# A nanobody against a glutaredoxin domain-containing protein

The starting design was a nanobody that sat with its CDR3 along a strand of the target, a glutaredoxin domain-containing protein from Verrucomicrobiota, and its CDR2 against a neighbouring helix. All structures and effects here were computed, and none was confirmed by experiment.

Target: MRLVSMTPILYVKMGCPYCKAATDYLDERGIGYEKVDVRGSDSGMKKLQDLSGQTKTPTMDWNGEVLADFGTDELEEFLKDKVAA

Starting nanobody: QVQLVESGGSLVQPGGSLRLSCAASGRTSSINAMGWFRQAPGKEREFVAAIQSILDTTNYADSAKGRFTLSRDNTKNTVYLQMNSLKPDDTAVYYCAALHVYTRNVRDVPYDYWGQGTQVTVSS

The two are predicted to dock like this:
């Protein structure tokens, strides 16, 4: 049984401008997430590859729905039906 | 589980046009990109074009840009590849493919679902 209330996971590479844009977007809107820096974690990199078929960041795992290699305009549209408030 | 069925492949003269269709069925709500690859005899499969679901962004291989147009029927899970100004080098089996992950990187990731292909032959 899938738990729909799990905290979303954002995979990042520290210093990545698109990753900073994603975290700024989420932080400014009070959207909670767990951040995983894949350059500092072999298991994080493997999970990123398993989820997305690639190593590009930012990548978000939103309760099993995966948004990979995205900008903030894709993020905004992705989140429209996922964030109630 | 998604099934992809291609149609529209045919024999055509150089300079001619064809329209390929790919219909998706099954659990299609999980599809975040659909597109086309092709494989000529003795060559590796290559990317042709794909459309991503979130912003309807299209991506084309250099060999297709300006000649091929990818579109999607929003009331059906169907994509179309309009191919104009066809050349003998375009001869190949064209495969529809679908990806459950959204990504801007639609060219270099493994796709999850594949059709059986439709033959396009451009004969002088």
């Amino acid at each position: 049984m899938r738990l729909v209330s799990m905290t979303p996971i954002l995979y990042v590479k520290m210093g990545c401008p698109y990753c900073k844009a994603a975290t700024d977007y989420l932080d400014e809107r009070g959207i909670g997430y767990e951040k995983v820096d894949v350059r500092g974690s072999d298991s994080g990199m493997k999970k990123l590859q398993d989820l997305s078929g690639q190593t590009k960041t930012p990548t978000m795992d939103w309760n099993g729905e995966v948004l990979a290699d995205f900008g903030t305009d894709e993020l905004e549209e992705f989140l429209k039906d996922k964030v109630a408030a | 589980q998604v099934q992809l069925v291609e149609s529209g492949g045919s024999l055509v003269q150089p300079g001619g046009s064809l329209r390929l269709s790919c219909a998706a069925s099954g659990r299609t709500s999980s599809i975040n990109a659909m597109g086309w690859f092709r494989q000529a005899p003795g060559k590796e499969r290559e990317f042709v074009a794909a459309i991503q679901s979130i912003l309807d962004t299209t991506n084309y291989a250099d060999s297709a840009k300006g000649r091929f147009t990818l579109s999607r029927d929003n009331t059906k899970n169907t994509v179309y590849l309009q191919m104009n100004s066809l050349k003998p080098d375009d001869t190949a089996v064209y495969y529809c493919a679908a990806l459950h992950v959204y990504t801007r990187n639609v060219r270099d990731v493994p796709y999850d679902y594949w059709g059986q292909g439709t033959q396009v032959t451009v004969s002088s």

Numbering runs sequentially along each chain, without an antibody scheme. The binder's Tyr102 and Arg104 made backbone hydrogen bonds with the target's Val66, Ala68 and Asp69, and both side chains reached its Glu74. Binder Thr103 and Asn105 hydrogen-bonded to Gln54 in a target loop, while binder Ile54 and Leu55 lay on the helix, between target Asp73 and Phe78. Each round made substitutions in the binder and was compared with the best design so far, the reference.

## CDR3 along the target's strand and loops

Round 1 set Asn105Tyr against the starting design, and the predicted advantage went heavily to the start. The asparagine had hydrogen-bonded to target Gln54 and rested against Lys56. The variant could not be placed reliably, perhaps because the ring was too bulky for this polar spot.

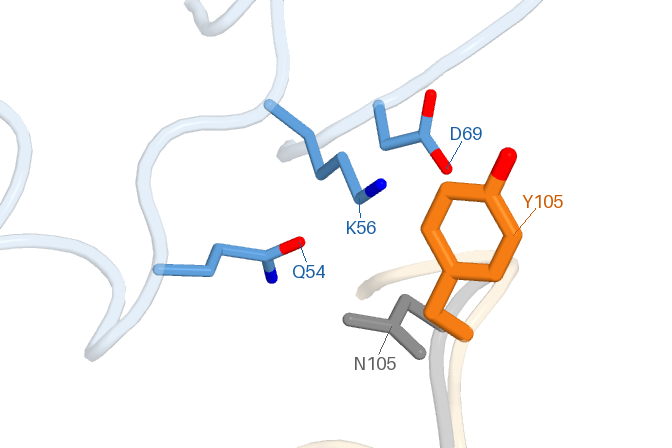
Asn105Tyr near target Gln54, Lys56 and Asp69, with the old side chain gray, the new one orange and target residues blue. The close-ups each come from a single predicted structure, whose polar contacts are dashed; only those that persist from model to model count as bonds in the text.

In round 2, Arg104Glu made the nanobody bind much worse in the prediction. The arginine had lain against target Asp69 and formed a salt bridge with Glu74. No dependable pose emerged with glutamate, which those acids would probably repel.

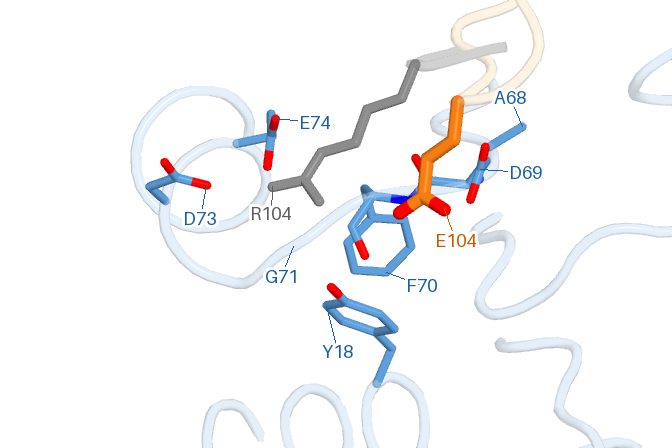
Arg104Glu laid onto the earlier pose, near target Asp69, Asp73 and Glu74.

The Val101Met form, in round 3, was predicted to perform better than the reference and replaced it. Methionine touched target Ser52 and Val66 as valine had, and its longer, flexible chain may have fitted them more closely. Binder Tyr102 gained contact with target Phe70, although some packing by binder Arg104, Asn105 and Pro110 was lost.

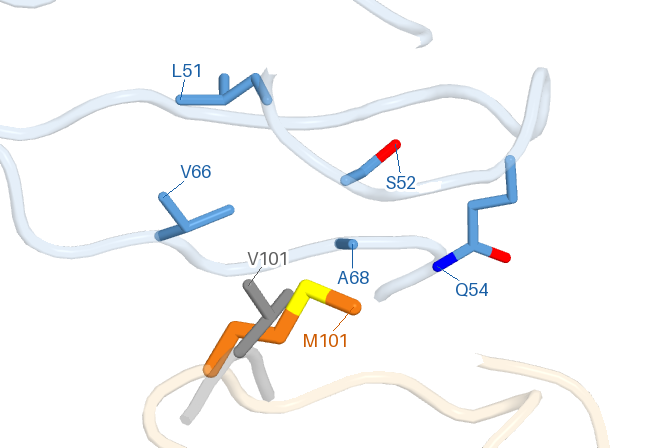
Val101Met beside target Ser52 and Val66.

## The CDR2 and CDR3 contact patches

Round 4, Leu55His/Thr103Val, gave a far worse predicted binder. The leucine had lain across target Asp73, Glu74 and Glu77, and the threonine had hydrogen-bonded to Gln54, which a valine side chain cannot do. With the pose now uncertain, the two effects could not be separated.

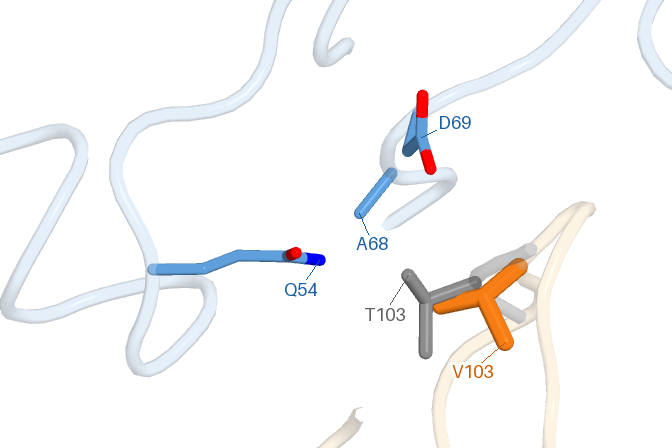
Thr103Val near target Gln54, Ala68 and Asp69.

In round 5, Ile54Val appeared strongly unfavorable to modelled binding. Valine kept isoleucine's contacts with target Glu74 and Glu77 but no longer touched Phe78. Being one carbon shorter, it probably left a hydrophobic space underfilled.

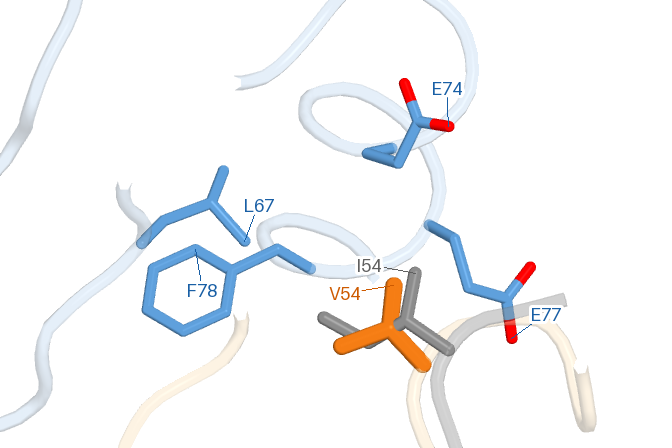
Ile54Val facing target Glu74, Glu77 and Phe78.

Round 6 compared Met101Phe/Thr103Phe with the reference, which held a large predicted advantage. The old side chains had met target Ser52, Val66, Gln54 and Ala68, whereas the variant found no convincing position. Rigid rings may have crowded the strand, and the threonine hydroxyl was gone too.

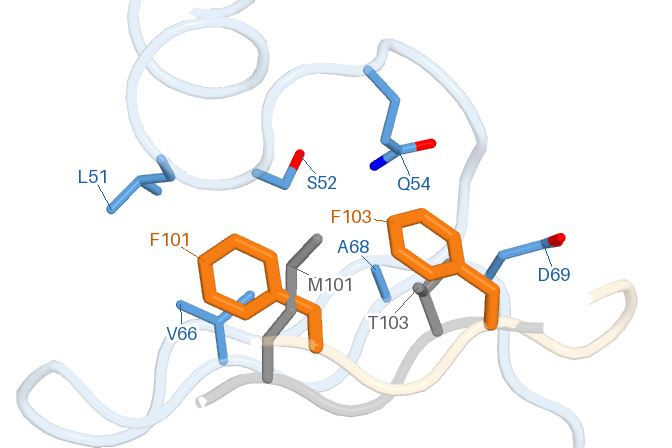
Met101Phe/Thr103Phe near target Ser52, Gln54, Val66 and Ala68.

Leu99Asn/Met101Val, in round 7, made predicted binding much worse. Valine retained target Val66 but lost Ser52, and binder Tyr102 exchanged its contacts with target Phe70 and Glu74 for Phe78. Neither residue at binder position 99 steadily touched the target, so any effect there was presumably on the loop's shape.

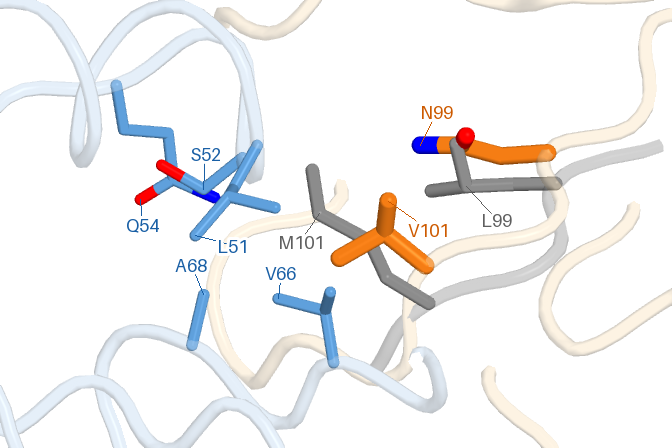
Leu99Asn/Met101Val, with target Ser52, Val66 and Ala68.

In round 8, the Arg104Asn/Asn105Ser form performed far worse than the reference in the model. The original pair had bonded to target Asp69, Glu74 and Gln54, and the new pair yielded no trustworthy pose. Losing the positive charge was a plausible cause, though it was not isolated.

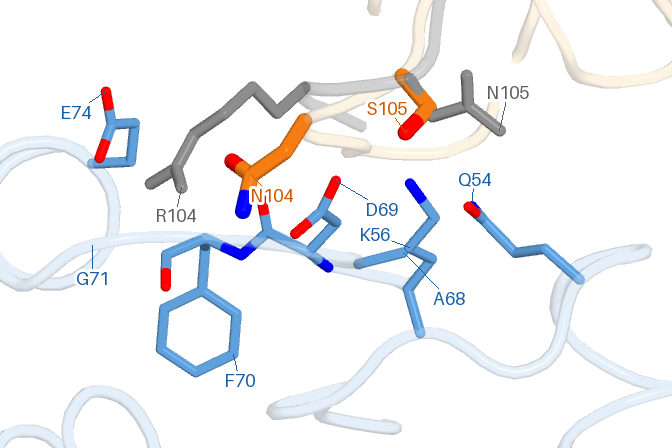
Arg104Asn/Asn105Ser laid onto the earlier pose, near target Gln54, Asp69 and Glu74.

## The centre of CDR3 and its flanks

Round 9, Ala33Val/Tyr102Trp, gave a better predicted binder, which became the reference. Tryptophan kept the backbone bonds to target Val66 and Ala68 and the packing against Leu67, Phe70 and Glu74, giving up tyrosine's hydrogen bond to Glu74. Binder Arg104 gained a backbone bond with target Ala68, and binder Asn105 and Pro110 recovered their packing. The broader ring may have covered the site better, but Val33 in CDR1, despite making no steady target contact, could have contributed.

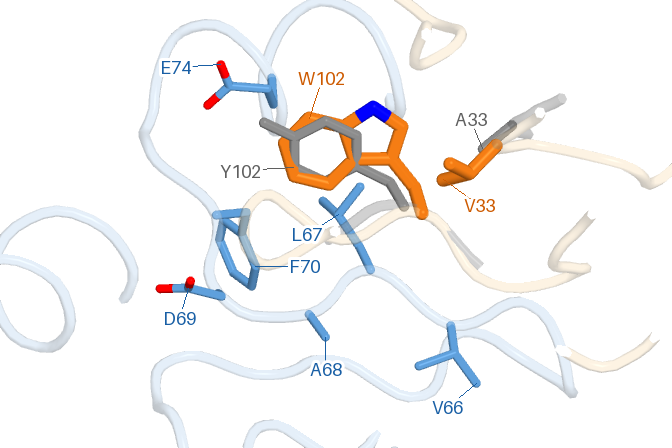
Ala33Val/Tyr102Trp, with target Leu67, Phe70 and Glu74.

In round 10, Trp102Tyr/Asn105Asp seemed very unfavorable to predicted binding. Tyrosine restored the hydrogen bond to target Glu74 and aspartate formed a salt bridge with Lys56, but binder Arg104 lost its backbone bond with target Ala68. The new polar contacts evidently did not compensate, perhaps for the smaller ring or for a negative charge near target Asp69.

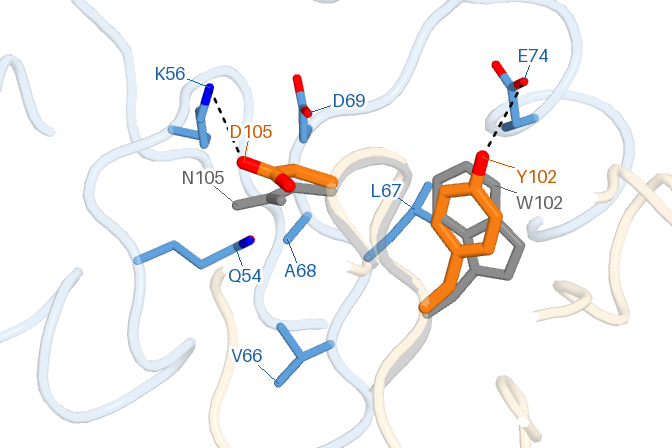
Trp102Tyr/Asn105Asp near target Lys56, Asp69 and Glu74.

Round 11 matched Trp102Val/Asn105Ser against the reference, and the prediction strongly favored the reference. Valine kept the backbone pairing and touched target Leu67, but lost Phe70 and Glu74. Serine hydrogen-bonded to target Gln54, Lys56 and Asp69, while binder Thr103 lost its bond to Gln54. Backbone pairing was apparently insufficient without a large ring, although serine may have shared the cost.

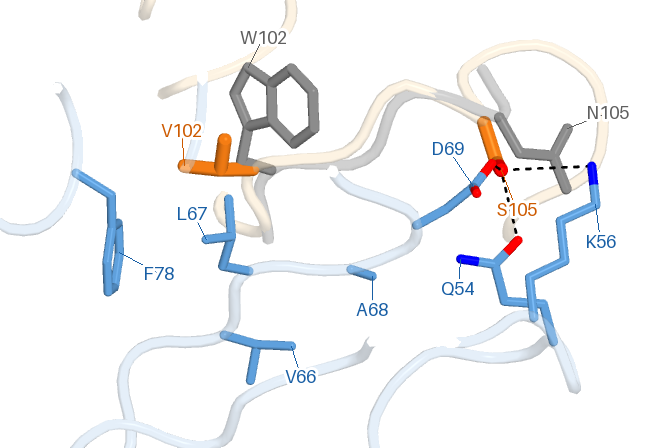
Trp102Val/Asn105Ser near target Gln54, Leu67 and Asp69.

Asn105Ser/Val109Leu, in round 12, made the design bind worse in the model. Serine still engaged target Gln54, Lys56 and Asp69, and leucine rested on Gln54 as valine had, but binder Pro110 left target Gly53. Either substitution might have disturbed the fit against this target loop.

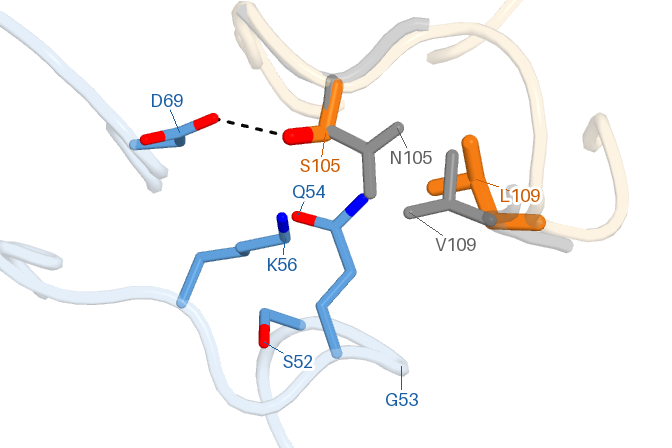
Asn105Ser/Val109Leu near target Gly53, Gln54 and Lys56.

The Arg104Met form of round 13 was computed to perform far worse than the reference. Arginine had bonded to the backbone of target Ala68 and Asp69 and paired with Glu74, whereas methionine gave no reliable pose. A long, neutral chain was not enough, suggesting that the charged, hydrogen-bonding tip mattered.

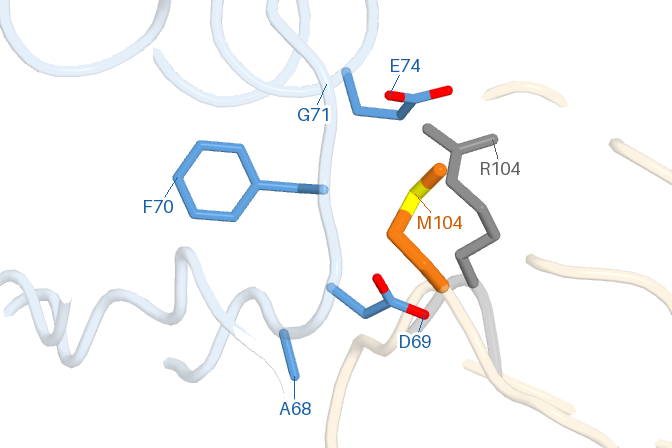
Arg104Met laid onto the earlier pose, near target Ala68, Asp69 and Glu74.

## CDR2 on the target's helix

Round 14, Ile54Leu/Met101Val, brought essentially no change in predicted binding, and the reference stayed. Leucine preserved isoleucine's contacts with target Glu74, Glu77 and Phe78, while valine again lost Ser52. Methionine's advantage may have depended on its surroundings, or leucine may have offset its removal.

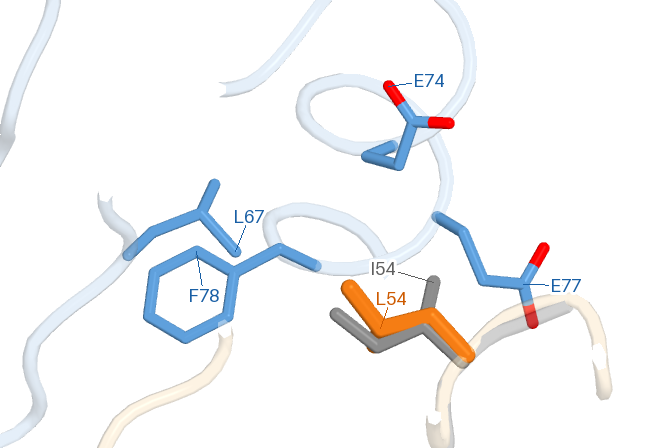
Ile54Leu facing target Glu74, Glu77 and Phe78.

In round 15, Ile54Leu/Pro110Ala seemed inconsequential for predicted binding and was not kept. Leucine again reached target Phe78. Alanine lacked proline's contact with target Gly53, and binder Asn105 lost Gln54 and Lys56, so those target contacts appeared dispensable in this combination.

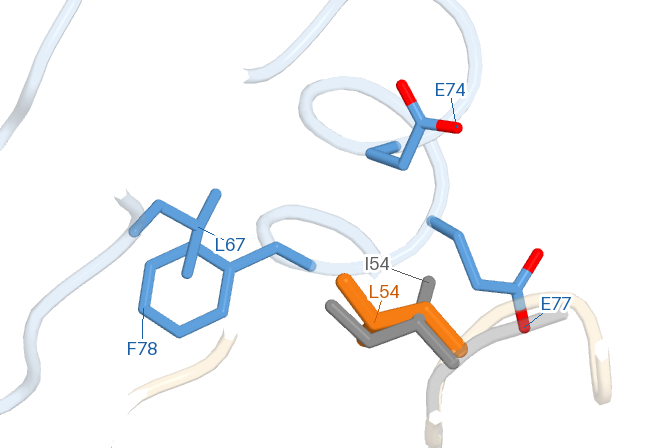
Ile54Leu beside target Leu67, Glu74, Glu77 and Phe78.

Round 16 set Leu55Phe/Thr58Ile against the reference, and the predicted advantage went to the variant, which was carried forward. Phenylalanine lay on target Asp73, Glu74 and Glu77 as leucine had, perhaps covering more of their aliphatic stems. Binder position 58 made no steady target contact before or after, and the contacts did not reveal which substitution helped.

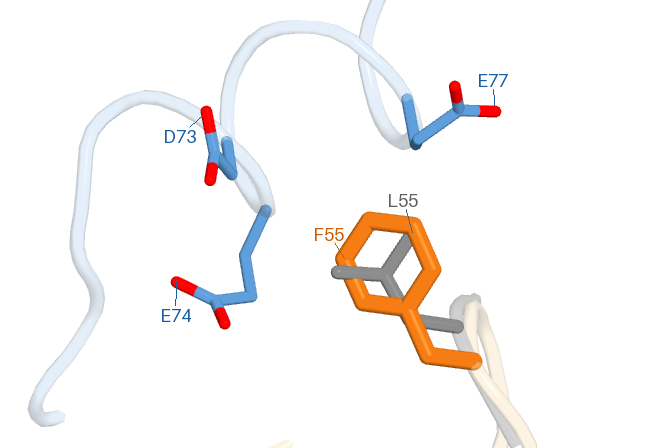
Leu55Phe against target Asp73, Glu74 and Glu77.

## CDR3 beside the target's Gln54 loop

Thr103Val, alone in round 17, made predicted binding much worse. Valine still touched target Ala68 but lost the hydrogen bond to Gln54. Binder Asn105 also lost its bonds to target Gln54 and Asp69, and a new bond from binder His100 to the backbone of target Leu51 did not compensate. Since valine nearly matches threonine in shape, the hydroxyl probably anchored this stretch.

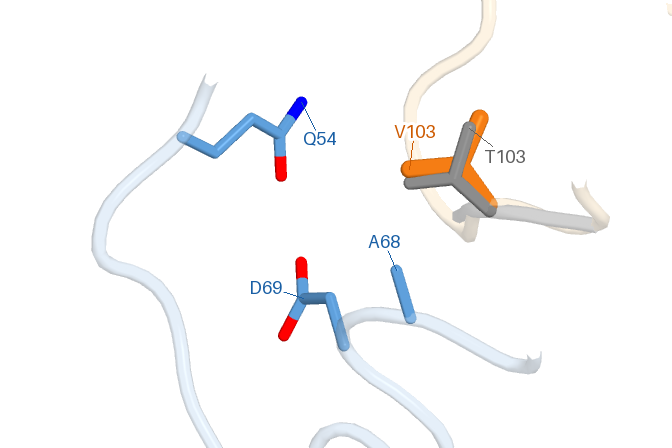
Thr103Val beside target Gln54, Ala68 and Asp69.

In round 18, the His100Lys/Val106Thr form was predicted to perform on a par with the reference, which was retained. Neither position steadily touched the target before or after, which probably explained the tolerance.

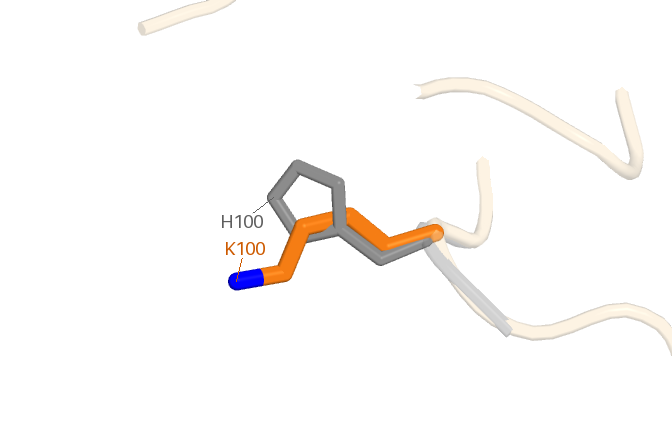
His100Lys, with no target residue close enough to draw.

Round 19, His100Lys alone, gave no appreciable change in predicted binding and was not adopted. Like histidine, lysine had no steady target partner, so the added charge apparently had little to act on.

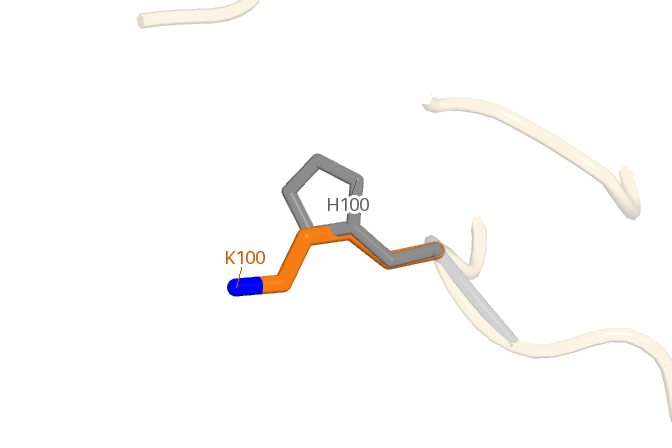
His100Lys, shown without target residues because none lay close enough.

## What the target favored

The best design came from round 16 and carried Ala33Val/Leu55Phe/Thr58Ile/Val101Met/Tyr102Trp. It had a confidently modelled interface and was predicted to bind far better than the start.

Final nanobody: QVQLVESGGSLVQPGGSLRLSCAASGRTSSINVMGWFRQAPGKEREFVAAIQSIFDTINYADSAKGRFTLSRDNTKNTVYLQMNSLKPDDTAVYYCAALHMWTRNVRDVPYDYWGQGTQVTVSS

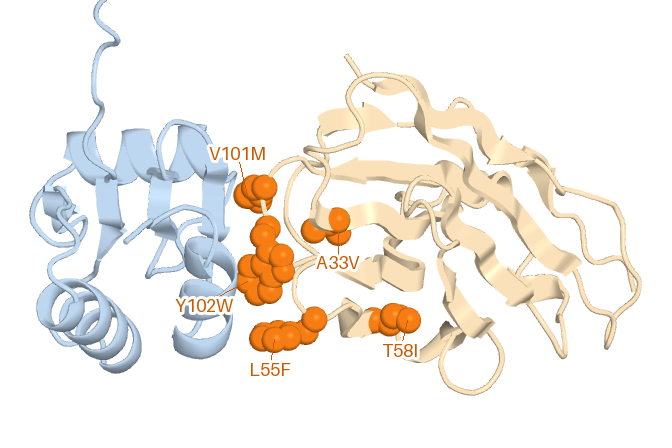
The final complex, with the target pale blue, the binder pale orange and side chains that differ from the start as orange spheres.

The predictions favored a CDR3 paired backbone to backbone with the target strand. Binder position 102 suited a large aromatic over target Leu67 and Phe70, with tryptophan in the best design. Position 103 needed threonine's hydroxyl for target Gln54, and position 104 needed arginine for target Glu74. Asparagine at binder position 105 was never bettered, while methionine at 101 helped in one setting and was replaceable in another.

In CDR2, the predictions favored isoleucine or leucine at binder position 54, plausibly for their reach toward target Phe78, although that contact was not steady in the final model. Position 55 suited a broad hydrophobic side chain across the acidic helix, though phenylalanine was only tested alongside Ile58. Binder positions 100, 106 and 110 tolerated the substitutions tried.

The clearest things to avoid, by these predictions, were shortening binder position 54, removing the hydroxyl at 103, neutralizing or reversing the charge at 104, and putting a bulky ring at 105.